# Tuning a minibinder against a Streptomyces DsbA family protein

The starting design was a 69-residue minibinder, modelled against a DsbA family protein from Streptomyces. Every structure and outcome here came from computation, and none from laboratory measurement.

Target sequence: MGRMSDTSPAHPEPVVLDIWCELQCPDCRSALDDVRALRARYGDRLEIRLRHFPLEKHKHSFAAAQAAEEAVDQGQGWPYIEAVLARTEELDRRGEAVLVDTARELGLDAEEFEVALIDGRHILIVDADQAEGKAIGVTGTPTYVIGGERLDGGKSQEGLRERIEEIADRLLAGAGA

Starting binder sequence: RFDGLSPELRAVLKEVFHNPGRNLHPKLAAAVEKEKGRPFNREQMREFGKAFAKAYPDGVLPVVRSFLQ

This is the structural model for those sequences.
């Protein structure tokens, strides 16, 4: 979950966009441009949640998912996720050191990150996200789910953000936006 | 809390924590639903994970370390 709050919002319930990602994926790094554009367009009316989908071919992706959840615990989930995605080549080369360095650079408790990467505290959340993704047909990253529709973003498909916007606009119009 | 959970649910939690990345969450979800009548929500998962790691450091840490290598 890329946003902390599940509490009652100050506004009507937002439209939810789930993005199944893993943090070694270059396509997920590329998706950040769309995430930023969608945030700018919709603000609080669209809640963008990152759902973990570690890939076995990326040996650090499970650890990176656990690190992202530790950043959520420390109140900087999305800033951490974006920072790690900006350094996917470094993560490939240097492994978990990048995860800890990124936490330190953001002013998070890096010593607690080191413990969190090995003590298993975040295993349930990462495993649950991956299992849910598999159950709804996710086979690669990024994969978007909005309004019950699953959209495969791993092919660099043109029109993907436009389709997300079309669905979001329809749902917001139906909710009396 | 862990102390208030049935032996069956505790055994499934240990299995999940000893086998990270094996997608055992459906087994855990079924066990929680049977015992409590509802699935774990994400906040409960976060709190149980932290409590389990604290309570079973020898059982969790070696498995997680082995999996991540």
């Amino acid at each position: 979950m890329g946003r902390m709050s599940d509490t009652s919002p100050a506004h009507p319930e937002p439209v939810v966009l789930d993005i199944w990602c893993e943090l070694q994926c270059p396509d997920c790094r590329s998706a950040l441009d769309d995430v930023r554009a969608l945030r700018a367009r919709y603000g609080d009316r669209l809640e963008i949640r990152l759902r973990h989908f570690p890939l076995e071919k990326h040996k650090h992706s499970f650890a990176a998912a656990q690190a992202a959840e530790e950043a959520v615990d420390q109140g900087q989930g999305w800033p951490y996720i974006e920072a790690v995605l900006a350094r996917t080549e470094e993560l490939d080369r240097r492994g978990e050191a990048v995860l800890v360095d990124t936490a330190r650079e953001l002013g998070l408790d890096a010593e607690e990150f080191e413990v969190a990467l090995i003590d298993g505290r975040h295993i349930l959340i990462v495993d649950a996200d991956q299992a849910e993704g598999k159950a709804i047909g996710v086979t690669g990253t990024p994969t978007y789910v909005i309004g019950g529709e699953r959209l495969d973003g791993g092919k660099s498909q043109e029109g993907l953000r436009e389709r997300i916007e079309e669905i979001a606009d329809r749902l917001l119009a139906g909710a009396g936006a | 809390r862990f102390d208030g959970l049935s032996p069956e649910l505790r055994a499934v939690l240990k299995e999940v924590f000893h086998n990270p990345g094996r997608n055992l969450h459906p087994k855990l979800a079924a066990a929680v639903e049977k015992e409590k009548g509802r699935p774990f929500n994400r906040e409960q998962m976060r709190e149980f994970g932290k409590a389990f790691a604290k309570a079973y450091p020898d059982g969790v840490l070696p498995v997680v370390r082995s999996f991540l290598q």

The binder lay across a largely helical surface. From its first helix, Val16, Phe17 and Leu28 rested on target Leu124, and Pro20 on target Phe62 and Ile123. From its second, Met45 covered target Leu124 and Ile125, while Arg42, Arg46 and Lys50 formed salt bridges with an acidic patch made of target Glu69, Asp73 and Asp129.

Each mutant was compared with the parent sequence, meaning the best design up to that point. All edits were to the binder.

## 1. Phe17Ile, Asn23Asp and Lys50Arg

This mutant was predicted to bind more weakly than the starting design, which remained the parent sequence. Phe17 had lain against target Gly120 and Leu124, Asn23 against target Lys134, and Lys50 had paired with target Asp73. The mutant could not be placed reliably, so its contacts were unknown and no single edit could be blamed.

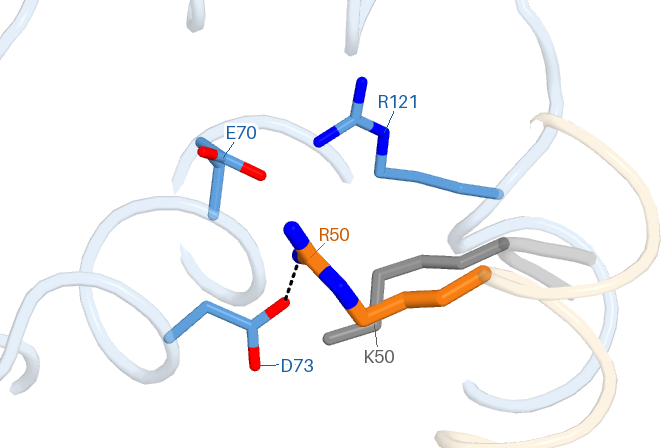
Lys50Arg near target Glu70, Asp73 and Arg121, with the old side chain in gray, the new one in orange and target residues in blue. Dashes in these pictures mark polar contacts in a single prediction; a bond that most other predictions lack is treated as absent in the text.

## 2. Gly21Ala

Computed binding went up with Gly21Ala, which entered the parent sequence. The first-helix glycine had only grazed the target, and alanine made no consistent contact. The binder shifted, however: Arg22 reached target Asp119, His25 target Ile123 and Ala29 target Leu124, while Phe17 left target Leu124 and Pro20 left target Phe62 and Ile123. Alanine favors helices more than glycine does, so the benefit may have been indirect.

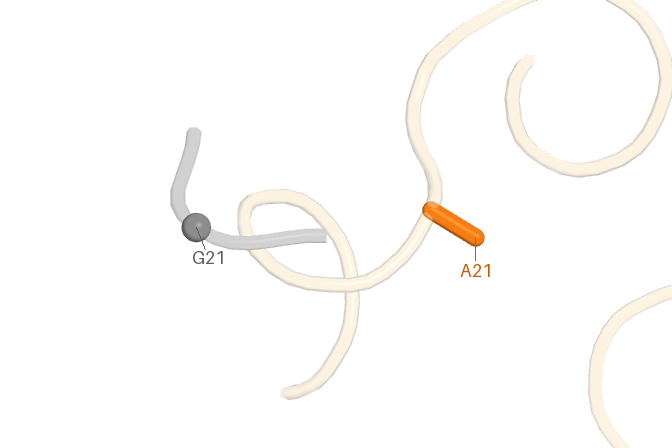
Gly21Ala with the old binder overlaid on the new pose and no target residue near enough to draw.

## 3. Arg22Ser, Phe40Tyr and Lys50Val

These edits were predicted to weaken binding greatly and were dropped. Arg22 had touched target Asp119, the loop residue Phe40 had leaned on target Leu124, and Lys50 had bridged to target Asp73. No dependable pose emerged. Removing positive charges beside acidic residues could have hurt, as could adding a hydroxyl near a leucine.

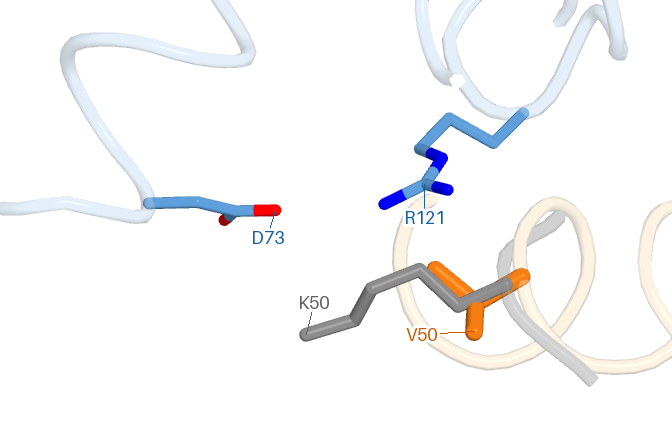
Lys50Val with target Asp73 and Arg121.

## 4. Phe40Glu

Phe40Glu came out far behind in the prediction and was discarded. The ring's contact with target Leu124 gave way to an uncertain pose. Glutamate is a poor partner for leucine because its charge prefers water, although the ring may also have supported the binder's own fold.

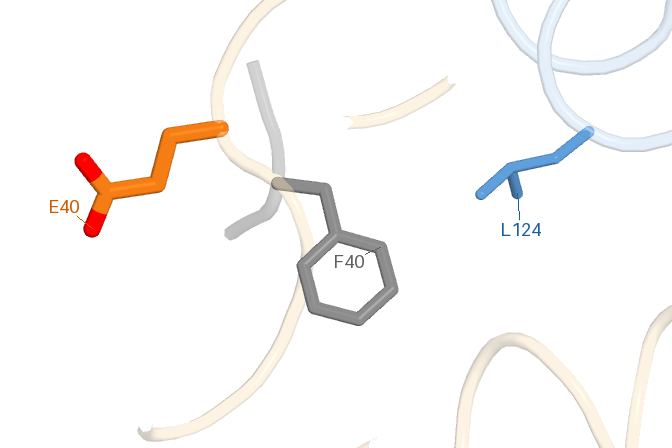
Phe40Glu with target Leu124.

## 5. Glu15Asp, Pro57Val and Ser66Pro

This mutant was predicted to bind much more tightly and became the parent sequence. Position 15 in the first helix and position 66 in the second had no lasting target contact before or after, and Val57, replacing a second-helix proline, merely brushed target Asp119.

The binder moved again. Phe2 settled on target Val115 and Ile118, and Lys14 formed a salt bridge with target Glu96, while the contacts gained with Gly21Ala disappeared. The new seating plausibly explained the gain, but which edit caused it was unresolved.

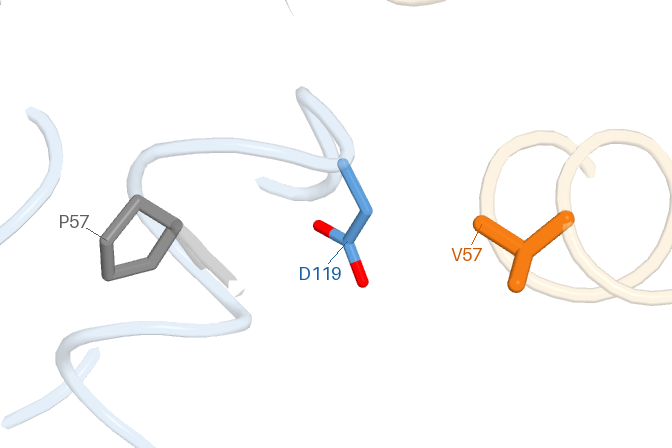
Pro57Val and target Asp119, with the old binder overlaid on the new pose.

## 6. Phe17His

Computed binding fell sharply with Phe17His, so phenylalanine stayed. This first-helix residue had been lying against target Ile118 and Asp119. Histidine kept only Asp119, and binder Lys50 also lost its packing against target Asp73. The smaller, more polar ring probably covered the hydrophobic isoleucine poorly.

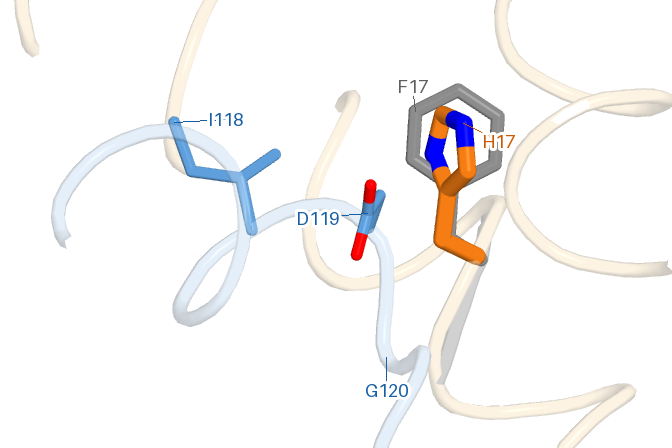
Phe17His with target Ile118, Asp119 and Gly120.

## 7. Phe2Gln, Ala21Val and Arg42Tyr

The combination was predicted to bind far more weakly and was set aside. Phe2 had covered target Val115 and Ile118, Ala21 now sat against target Ile123, and Arg42 had paired with target Glu69 and Asp129. The mutant's placement was unreliable. Lost hydrophobic cover, crowding and lost charge were all possible causes.

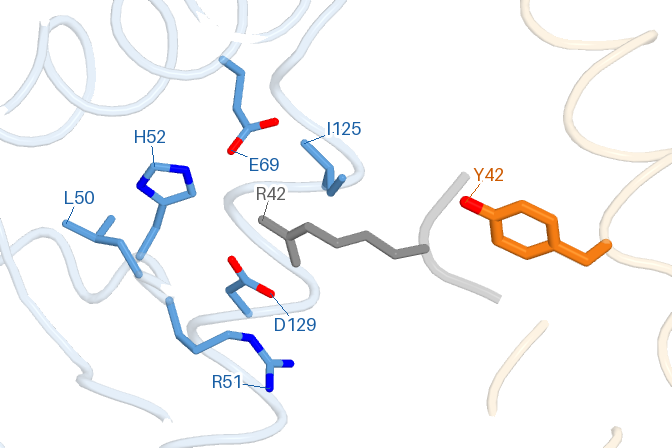
Arg42Tyr overlaid on the earlier pose, with target Leu50, Arg51, His52, Glu69, Ile125 and Asp129.

## 8. His25Tyr

His25Tyr left computed binding about the same and was not kept. In the first helix, histidine had scarcely reached target Leu124, whereas tyrosine packed against it. Binder Lys50 gained target His122, and binder Val57 replaced Ala53 against target Asp119. These extra contacts brought no clear advantage.

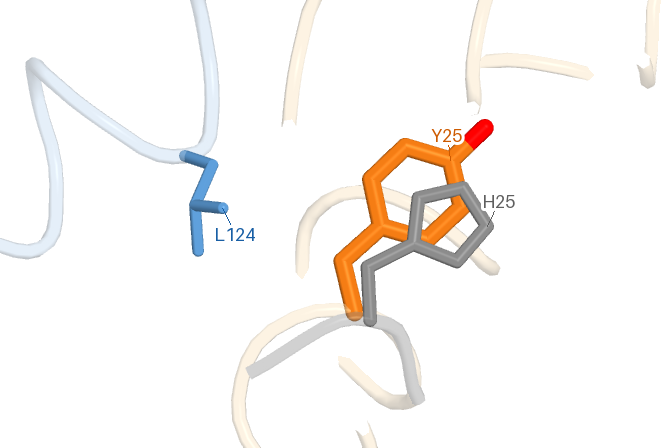
His25Tyr with target Leu124.

## 9. Arg42Lys, Arg46Val and Lys50Arg

These second-helix edits were predicted to weaken binding severely, and the parent sequence stood. The original residues had all made salt bridges to the target's acidic patch, and the mutant had no trustworthy pose. Lysine and arginine share a charge but differ in reach and hydrogen-bonding geometry, so even those swaps may have mattered alongside the charge lost at position 46.

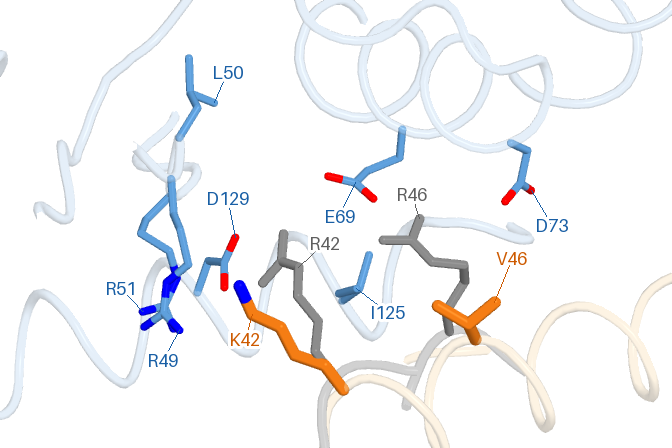
Arg42Lys and Arg46Val overlaid on the earlier pose, with target Arg49, Leu50, Arg51, Glu69, Asp73, Ile125 and Asp129.

## 10. Phe2Leu

Computed binding went down with Phe2Leu, which was not adopted. From the binder's N-terminal loop, phenylalanine had spanned target Val115 and Ile118, but leucine reached only Ile118. Binder Arg10 also moved onto that isoleucine, and Lys50 left target Arg121. Hydrophobicity alone seemed insufficient here, and the ring's breadth probably counted.

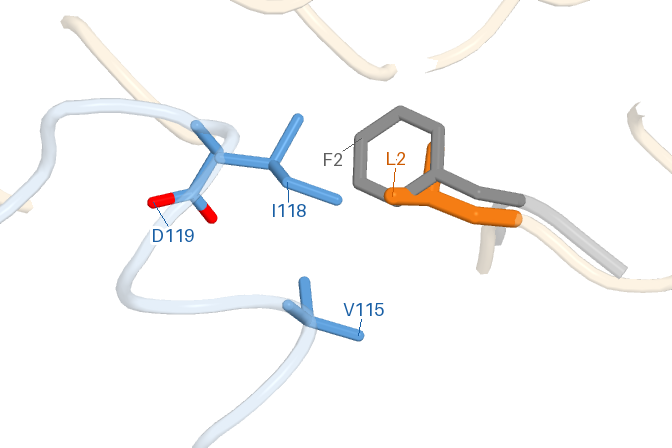
Phe2Leu with target Val115, Ile118 and Asp119.

## 11. Arg46Ser

Arg46Ser came out level in the prediction, and arginine was retained. Serine gave up the salt bridges to target Glu69 and Asp73 and only skimmed target Ile125. Exposed salt bridges often contribute little because water competes for the charges, which may explain this tolerance.

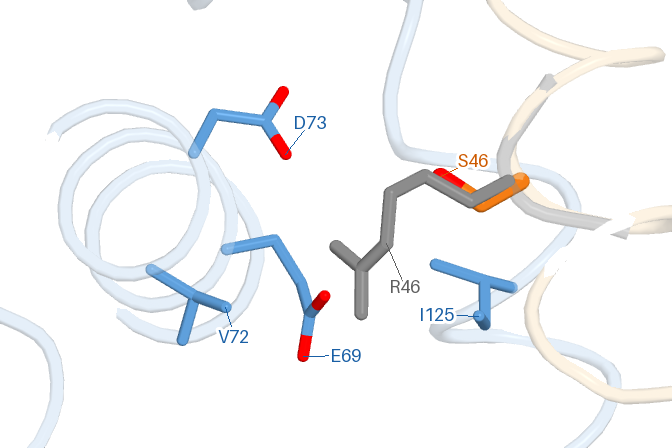
Arg46Ser with target Glu69, Val72, Asp73 and Ile125.

## 12. Gly49Trp

Gly49Trp was predicted to bind far more weakly and went no further. The second-helix glycine had lightly touched target Arg121 and Leu124. Tryptophan pressed against both, plus target Gly120 and Ile123, and hydrogen-bonded to the Gly120 backbone. Meanwhile, binder Pro26 and Phe48 lost target Leu124, and Lys50 stopped packing against target Asp73. The bulky ring probably acted as a wedge, gaining contacts at its neighbors' expense.

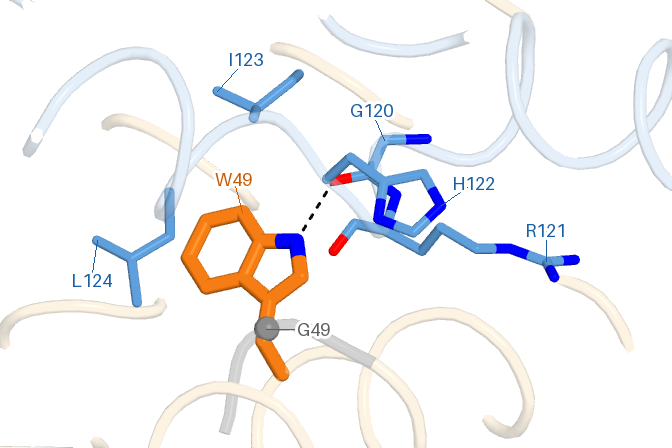
Gly49Trp with target Gly120, Arg121, His122, Ile123 and Leu124.

## 13. Arg46His

Arg46His made little difference to computed binding and was not carried forward. Histidine traded arginine's salt bridges for packing against target Glu69 and a hydrogen bond to target His122, while staying on target Ile125. As with serine, the result suggested that this position did not need a full positive charge.

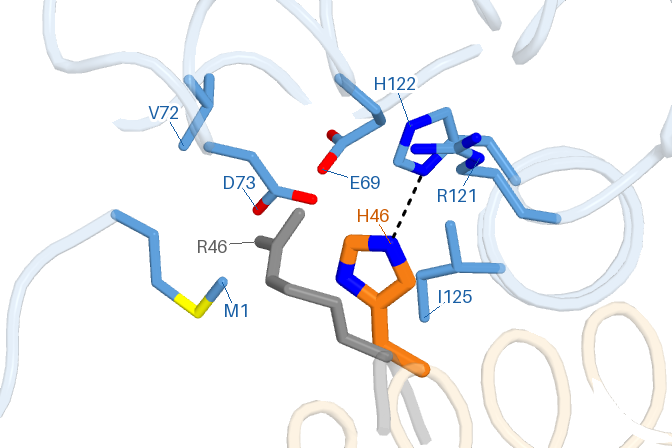
Arg46His with target Met1, Glu69, Val72, Asp73, Arg121, His122 and Ile125.

## 14. Arg22Asn

Arg22Asn was predicted to weaken binding, so arginine remained. In the parent sequence, this first-helix side chain lay along target Phe62 and Ile123 and paired with target Asp127. Asparagine held none of these. Binder His18 also exchanged its hydrogen bonds to the backbone of target Leu117 and Ile118 for one to target Gln66, and Ala21 left target Ile123. Arginine's long stem and charged tip apparently suited this mixed surface.

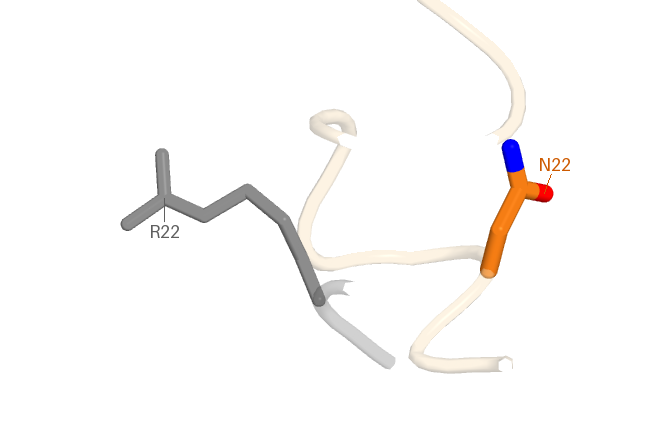
Arg22Asn with the old binder overlaid on the new pose and no target residue within drawing range.

## 15. His25Ala

His25Ala came out ahead in the prediction and joined the parent sequence. Alanine packed against target Leu124, which histidine had hardly touched. Binder Arg46 gained a hydrogen bond to the backbone of target Glu69, Lys50 reached target His122, and Val57 replaced Ala53 against target Asp119. Tyrosine had produced most of these changes without a gain, so alanine's small size or helix preference may have made the difference.

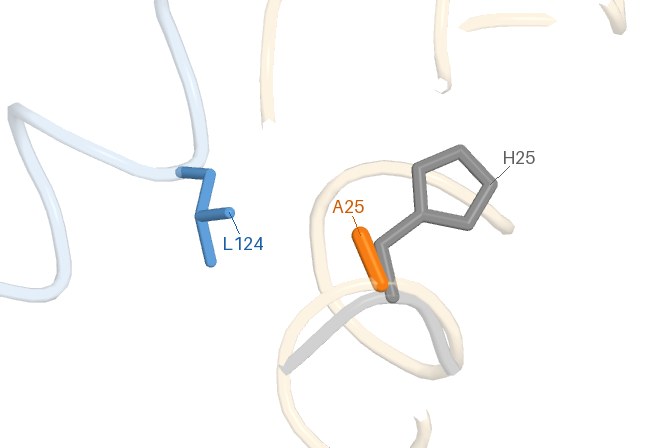
His25Ala with target Leu124.

## 16. His18Ile, Ala25Trp and Arg46His

Computed binding dropped steeply with this set, leaving the parent sequence unchanged. Binder Ile18 stayed on target Ile123 but could not make histidine's hydrogen bonds to the backbone of target Leu117 and Ile118. Trp25 still met target Leu124, His46 lost arginine's salt bridges, and Met45 left target Ile125. Since Arg46His alone had been neutral earlier, the lost hydrogen bonds or tryptophan's bulk seemed likelier causes.

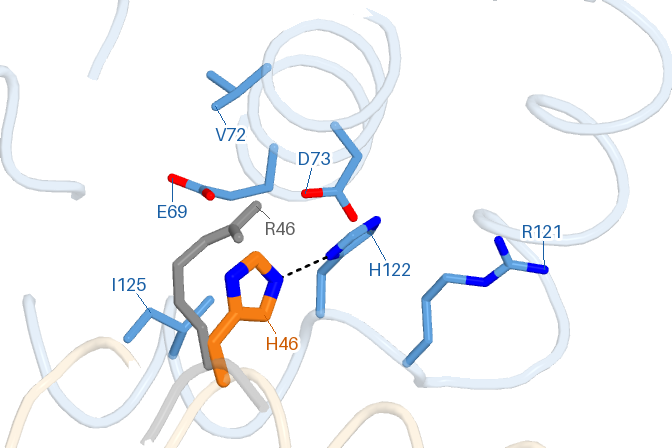
Arg46His with target Glu69, Val72, Asp73, Arg121, His122 and Ile125.

## 17. His18Leu, Ala21Trp and Arg42Ser

This mutant fell far behind in the prediction and was not kept. Binder Leu18 touched target Ile118 and Ile123 but lacked histidine's hydrogen bonds to the target backbone. Trp21 only grazed target Ile123, where alanine had fitted, and Ser42 surrendered the salt bridges to target Glu69 and Asp129. Any of these losses could have contributed.

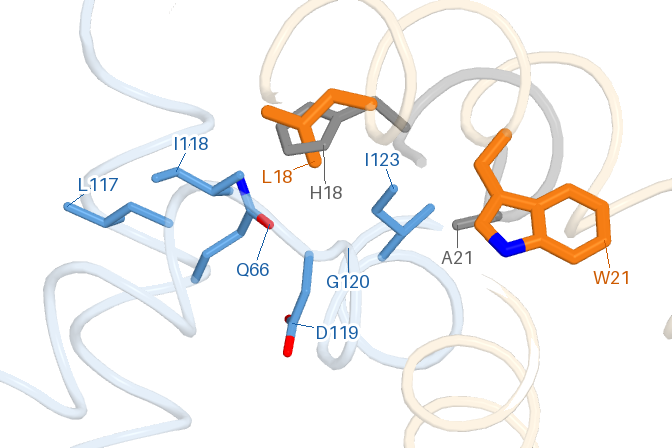
His18Leu and Ala21Trp with target Gln66, Leu117, Ile118, Asp119, Gly120 and Ile123.

## The final design and what the target favors

The best design was mutant 15, carrying Glu15Asp, Gly21Ala, His25Ala, Pro57Val and Ser66Pro. It was predicted to bind much more tightly than the starting design, with a confidently modelled interface.

Final binder sequence: RFDGLSPELRAVLKDVFHNPARNLAPKLAAAVEKEKGRPFNREQMREFGKAFAKAYVDGVLPVVRPFLQ

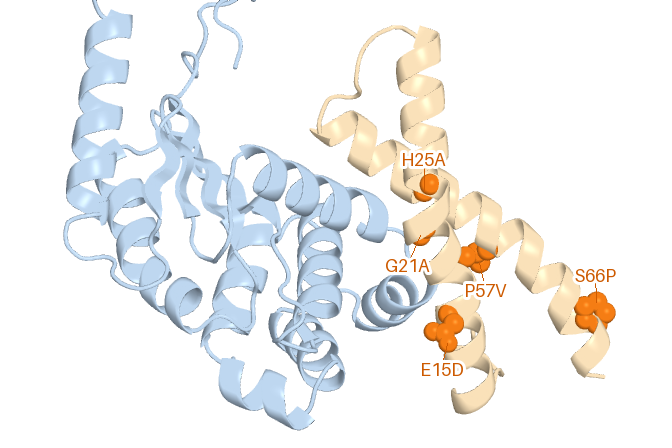
The final complex, with the target in pale blue, the binder in pale orange and side chains that differ from the start as orange spheres.

The predictions favored broad hydrophobic rings at binder positions 2 and 17, over target Val115 and Ile118, and a long, positive arginine at 22, reaching target Phe62, Ile123 and Asp127. They favored small residues nearby: alanine at 21 and 25, facing target Ile123 and Leu124, and glycine over tryptophan at 49. Binder Pro26, Met45 and Phe48 completed the cover of target Leu124.

Binder His18 hydrogen-bonded to the target backbone, and Arg42 and Lys50 paired with the acidic patch. All looked worth keeping, though they were only ever edited in combinations. Arg46 tolerated serine or histidine despite its salt bridges. The predictions argued against shrinking the rings at 2 and 17, shortening Arg22, putting an acid at 40, or forcing bulk into the close approach at 49.